The target is a bacterial heme-degrading domain-containing protein: MDAQVDMLLAQESKLQFSSFSFEDGVSVGLDLLDRARLDKLPVVVDVFAYGQQLFHAALPRSQADNGEWVARKRRTVLRFSHSSLYMGTYCKSIGMELDQKYYLPPCTYASQGGGFPILLRDGGVIGVVTVSGLAEEDDHALVVAALEAHLTKQQ

The starting binder is a nanobody, numbered sequentially along its chain: QVQLVEYGGGSVQAGGYLRLSCVASGSTFSIYYMGWYRQAPGKERELVASIFSNGITYYADSVKGRFTISRDNAKNTVYLQMNSLKPEDTAVYYCAAILLYGLYKSYWGQGTQVTVSS

Here is the predicted structure of the unmutated complex.
Amino acid sequence: MDAQVDMLLAQESKLQFSSFSFEDGVSVGLDLLDRARLDKLPVVVDVFAYGQQLFHAALPRSQADNGEWVARKRRTVLRFSHSSLYMGTYCKSIGMELDQKYYLPPCTYASQGGGFPILLRDGGVIGVVTVSGLAEEDDHALVVAALEAHLTKQQ
Amino acid sequence: QVQLVEYGGGSVQAGGYLRLSCVASGSTFSIYYMGWYRQAPGKERELVASIFSNGITYYADSVKGRFTISRDNAKNTVYLQMNSLKPEDTAVYYCAAILLYGLYKSYWGQGTQVTVSS
Repeated sequence: MDAQVDMLLAQESKLQFSSFSFEDGVSVGLDLLDRARLDKLPVVVDVFAYGQQLFHAALPRSQADNGEWVARKRRTVLRFSHSSLYMGTYCKSIGMELDQKYYLPPCTYASQGGGFPILLRDGGVIGVVTVSGLAEEDDHALVVAALEAHLTKQQ
Repeated sequence: QVQLVEYGGGSVQAGGYLRLSCVASGSTFSIYYMGWYRQAPGKERELVASIFSNGITYYADSVKGRFTISRDNAKNTVYLQMNSLKPEDTAVYYCAAILLYGLYKSYWGQGTQVTVSS
């Protein structure tokens, strides 16, 4: 049993919204930007929901490759309805690579943390919040922190 | 480094109750998630209950309504109140903790035996 896999699933269960508007998406993006700027983190921040990008910012010292990682992490989250860190951690726990287990084309999906589903309590996955530019667990933790803060404000 | 020690195991009759505690020591500031797991002889270790630093909890279906997890951050301790115990709850119970930053590193205690006799 892998406690990290269990924790990541429980995290998804607790981070669910009763509603999530375009303005919520922009607010989460701005909160992420503020957090990243405070610590001068070289990241790309992205909020995608309802079939479109609601927020995107690339901070100083981030690279164009970070944008490609955002896209790969987003695809993973939208395809599997789990955070990209969960998908990578789960696959590692069973000794497999994401592409191997699910027969994915190379270079298209990411098993690295930093993408997290926007979950509606009564409706499932409607989008993804993504960060790229740090170690995968730190990218993930940054996204989760912004979602936790926003959920607390909304309730 | 975090070290976890479980307390409160023992033998009890079916229908009885026990309260387990898990005391964390070391670099405990970053503890994000704590969980109770159990392993019966010949079976895989399974998650029983877990709690986040903000108090949100999770319970396995097999214990929901009978077990309660709680956390005292001042004492760096997590508790498992086990009521209406059944022989099927007999197992070694382990505490686990996950730190927030870095690699989400996990730590495990040594376990405490719980025996429920009919």

The site is largely helical, taking in the target's N-terminal stretch through K14, a patch around L85, and the helix carrying E137 and E148. Every structure and binding effect here, however plausible, is computed rather than measured. Each variant is built on, and compared with, the best design so far: the incumbent.

Problem: What does Y32->Q do in the binder's CDR1?

Solution: It is expected to hurt badly. Y32 lies against target M7 and hydrogen-bonds to Q11 and E148; with glutamine, the model finds no convincing pose. The shorter side chain probably cannot do both jobs.

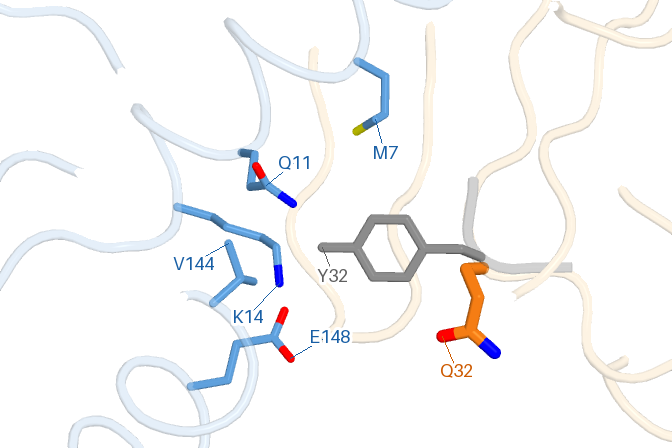
Y32->Q overlaid on the earlier pose near target M7, Q11 and E148, with the old side chain gray, the new orange and target residues blue. Here and below, any dashes link polar atoms that lie close in one sampled model; some don't hold up in repeat predictions, and the text doesn't count them.

Problem: How does Y32->R + G102->F + Y104->H fare?

Solution: This variant is far less likely to bind, by the model, and has no reliable placement. Besides changing Y32, it enlarges CDR3's G102, which grazed target E137 and D138, and replaces Y104, which rested on M7, L85, E137 and H140. No single mutation can be blamed.

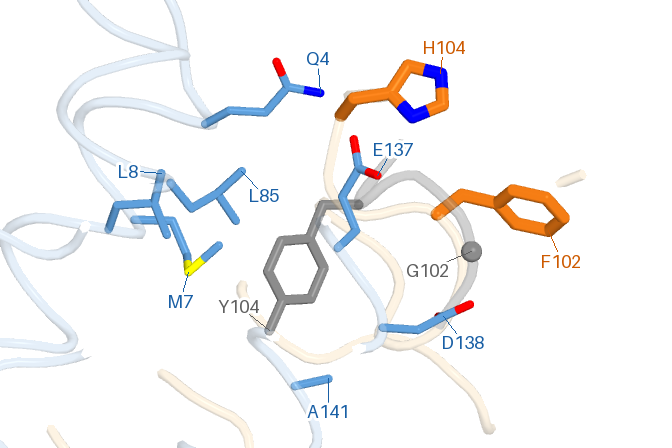
Y104->H and G102->F overlaid on the earlier pose near target M7, L85 and E137.

Problem: What about Y33->F + F52->W + L103->Q, one in each CDR?

Solution: The trio is expected to hurt severely, leaving the binding mode uncertain. Originally Y33 touches target M7, F52 covers M7, A10, Q11 and K14, and L103 meets E137. Tryptophan may crowd the snug spot at 52, but that mutation is not isolated.

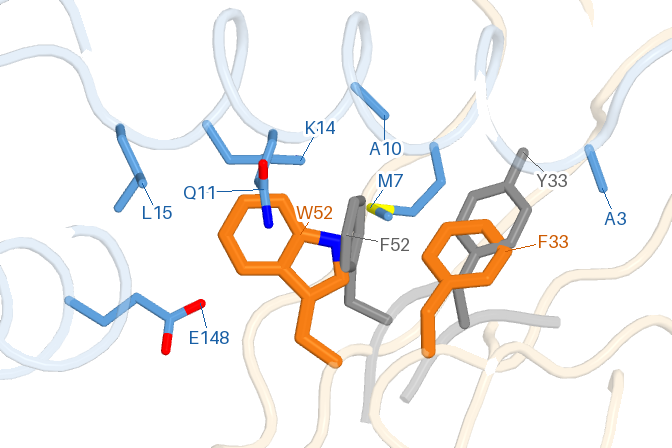
F52->W and Y33->F near target M7, A10, Q11 and K14.

Problem: What comes of Y33->L + I98->F + L103->F?

Solution: Binding becomes much less likely, by the model, again without a dependable pose. CDR3's I98 had fitted against target A3, Q4 and M7. All the new side chains are hydrophobic, so shape may matter more than greasiness.

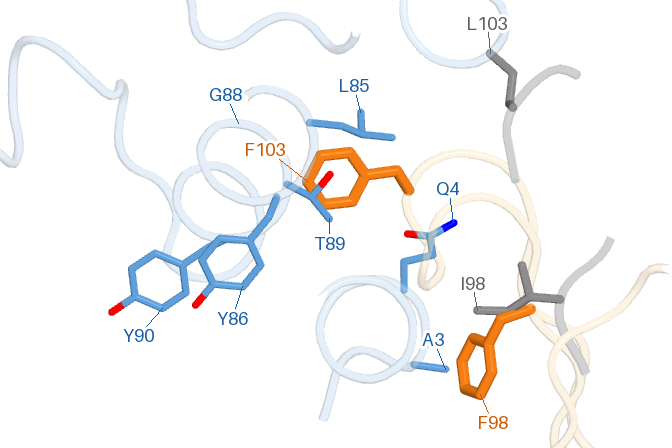
L103->F and I98->F overlaid on the earlier pose near target A3, Q4 and L85.

Problem: What does Y104->L do alone?

Solution: It is expected to help, and becomes the incumbent. Leucine keeps the backbone hydrogen bond to target Q4 and the packing on L85 and E137, trading M7 and H140 for E136. Framework R45 also reaches target M1. A side chain without the hydroxyl may settle here more easily.

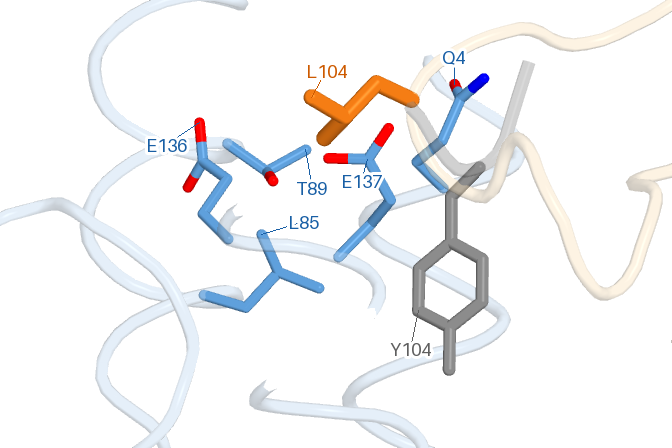
Y104->L near target Q4, L85, E136 and E137, with the old binder overlaid on the new pose.

Problem: And Y33->W in CDR1?

Solution: By the model, this variant is more likely to bind, so it takes over. Tyrosine touched only target M7, whereas tryptophan spreads across A3, D6 and M7. Its broader ring plausibly buries more of the helix face.

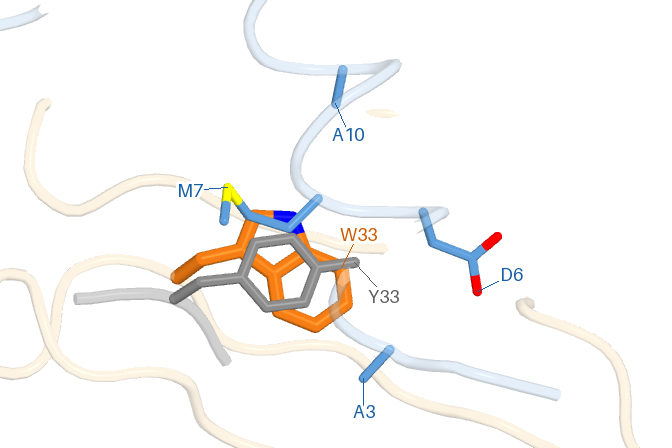
Y33->W near target A3, D6 and M7.

Problem: What follows from N54->S + Y101->K + G102->N?

Solution: Little change is expected, and the incumbent stays. CDR2's position 54 loses its faint touch on target K14, K101 just brushes D138, and N102 grazes E137 as glycine did. Such marginal contacts fit a flat result.

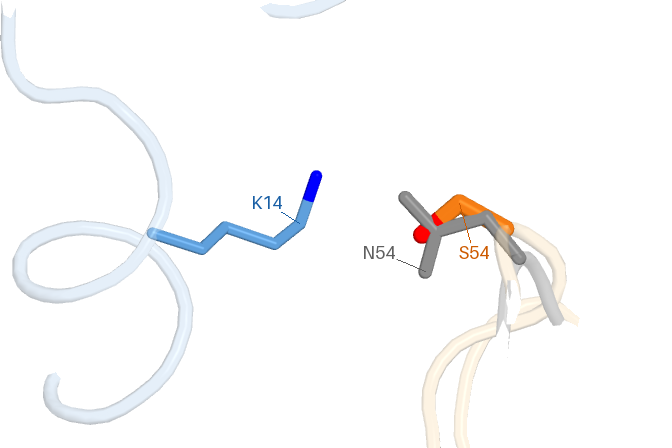
N54->S beside target K14.

Problem: How does L104->K play out beside target E136 and E137?

Solution: It is expected to hurt greatly. Lysine retains the backbone bond to Q4 and the packing on both glutamates, and even forms salt bridges with them, so the contacts do not explain the drop. Perhaps stripping water from the charges costs more than pairing them returns.

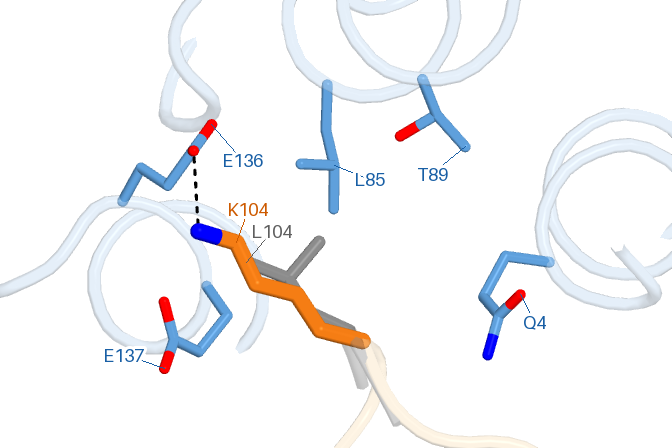
L104->K near target Q4, E136 and E137.

Problem: What is the effect of Y32->Q + I56->T + L104->S?

Solution: The model makes this variant much less likely to bind. Q32 scarcely reaches target M7 and loses the hydrogen bonds to Q11 and E148, while CDR2's T56 still rests on K14. S104 gives up leucine's packing and moves its backbone bond from Q4 to E137; binder L103 now bonds to both. Y32->Q was damaging alone earlier, so it may account for much of this.

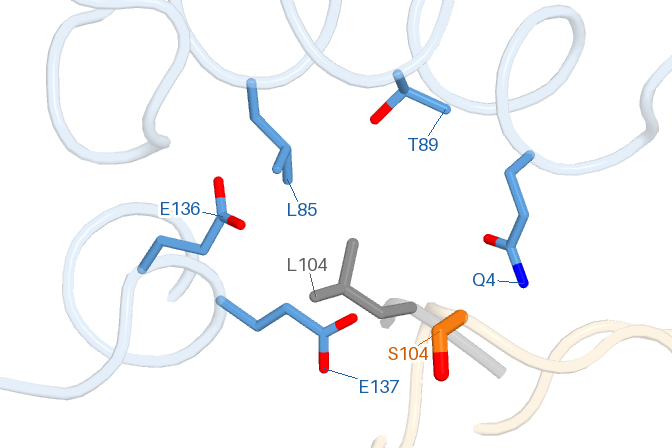
L104->S near target Q4, E136 and E137.

Problem: What happens with W33->I?

Solution: The mutation is expected to hurt sharply, and no credible pose emerges. Compact, branched isoleucine presumably cannot replace a flat ring lying across target A3, D6 and M7.

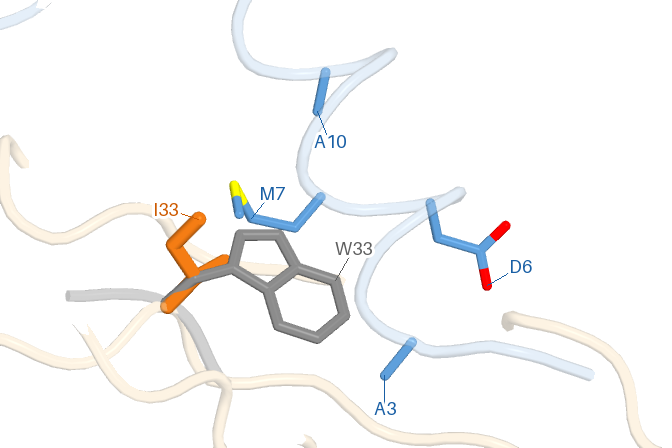
W33->I overlaid on the earlier pose near target A3, D6 and M7.

Problem: How about N54->D in CDR2?

Solution: This one is expected to help, giving a new incumbent. Asparagine only grazed target K14, but aspartate forms a salt bridge with it. The two are nearly the same shape, which points to charge as the reason.

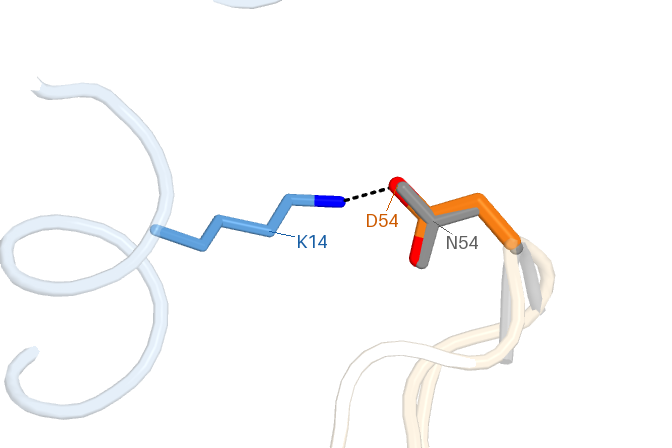
N54->D beside target K14.

Problem: Where does Y58->F + I98->V + L104->F lead?

Solution: The variant is more likely to bind, by the model, and all three mutations carry forward. CDR2's F58 settles on target S13 and K14, where tyrosine had no lasting contact. V98 preserves the packing on A3, Q4 and M7. F104 keeps its backbone bond to Q4 and nestles against Q4, L8, L85 and E137.

Elsewhere, binder Y101 gains packing on target A141 and a hydrogen bond to E148, binder S106 meets Q4, and framework Y37 leaves A3. The credit cannot be divided from this variant alone.

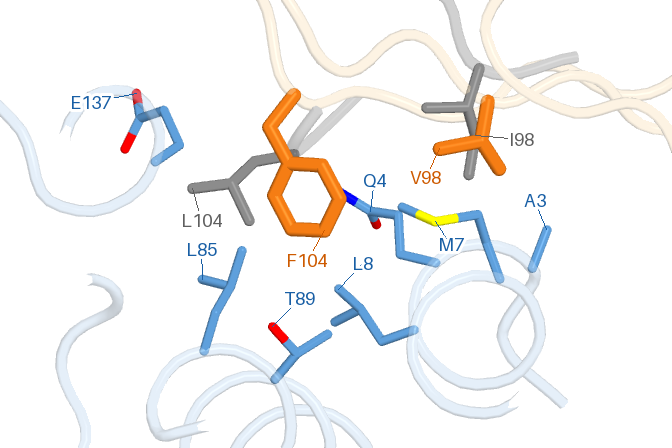
L104->F and I98->V near target Q4, M7, L8 and L85.

Problem: What does S106->L do in CDR3?

Solution: It is expected to hurt, so serine stays. Leucine adds target A3 to the existing contact with Q4, and binder Y37 regains A3. The added contacts leave the decline unexplained.

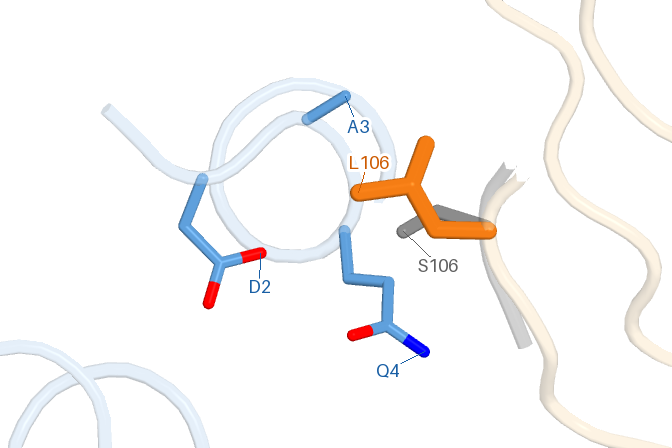
S106->L near target D2, A3 and Q4.

Problem: And next door, K105->R?

Solution: The variant is about as likely to bind, by the model, and is not adopted. Both positively charged side chains merely skim target Q4.

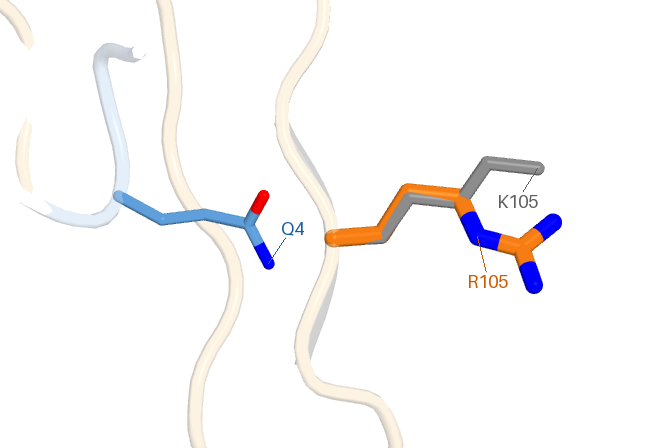
K105->R beside target Q4.

Problem: What results from F58->Y, restoring the starting residue?

Solution: No real difference is expected, and F58 remains. Tyrosine loses the packing on target S13 and K14 at no evident cost, suggesting that the earlier triple mutation owed its gain to position 98, 104 or both.

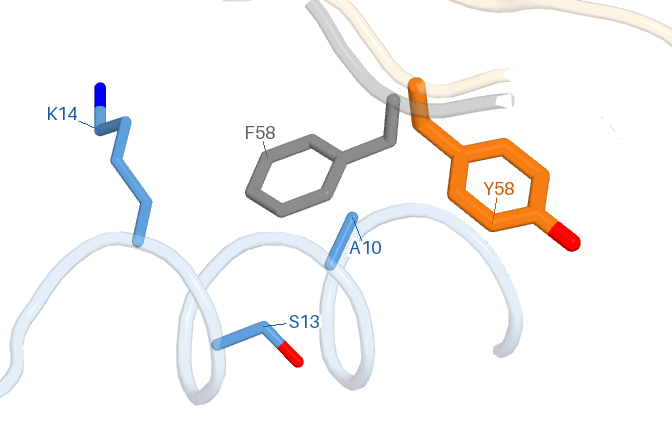
F58->Y near target A10, S13 and K14.

The best design overall carries Y33->W + N54->D + Y58->F + I98->V + Y104->F. By the model, it has a confident interface and is far more likely to bind than the start: QVQLVEYGGGSVQAGGYLRLSCVASGSTFSIYWMGWYRQAPGKERELVASIFSDGITFYADSVKGRFTISRDNAKNTVYLQMNSLKPEDTAVYYCAAVLLYGLFKSYWGQGTQVTVSS

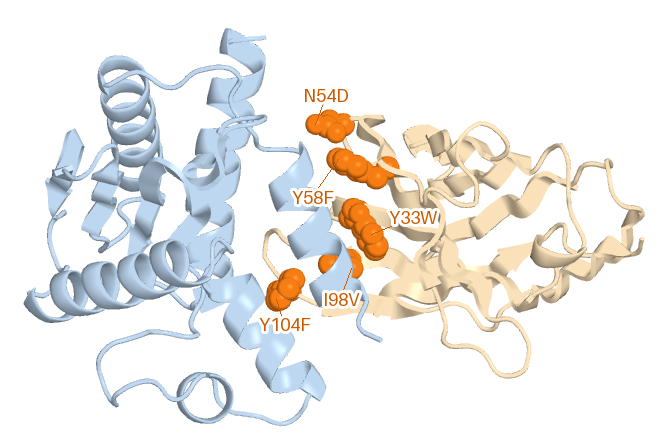
The final complex, target pale blue and binder pale orange, with side chains that differ from the start as orange spheres.

For this target, the predictions favor aromatic cover around its M7. That means binder Y32, which also hydrogen-bonds to Q11 and E148, a broad tryptophan at 33, and the original F52, with valine or isoleucine alongside at 98. Framework Y37 and L47 hold target D6, and binder Y101 reaches E148. Position 104 does best with leucine or phenylalanine, its backbone bonded to target Q4, while aspartate at 54 complements target K14.

Positions 58 and 105 tolerate the conservative swaps tried. The predictions argue against glutamine at 32, isoleucine at 33, leucine at 106, and lysine at 104, even though it pairs with the target's glutamates.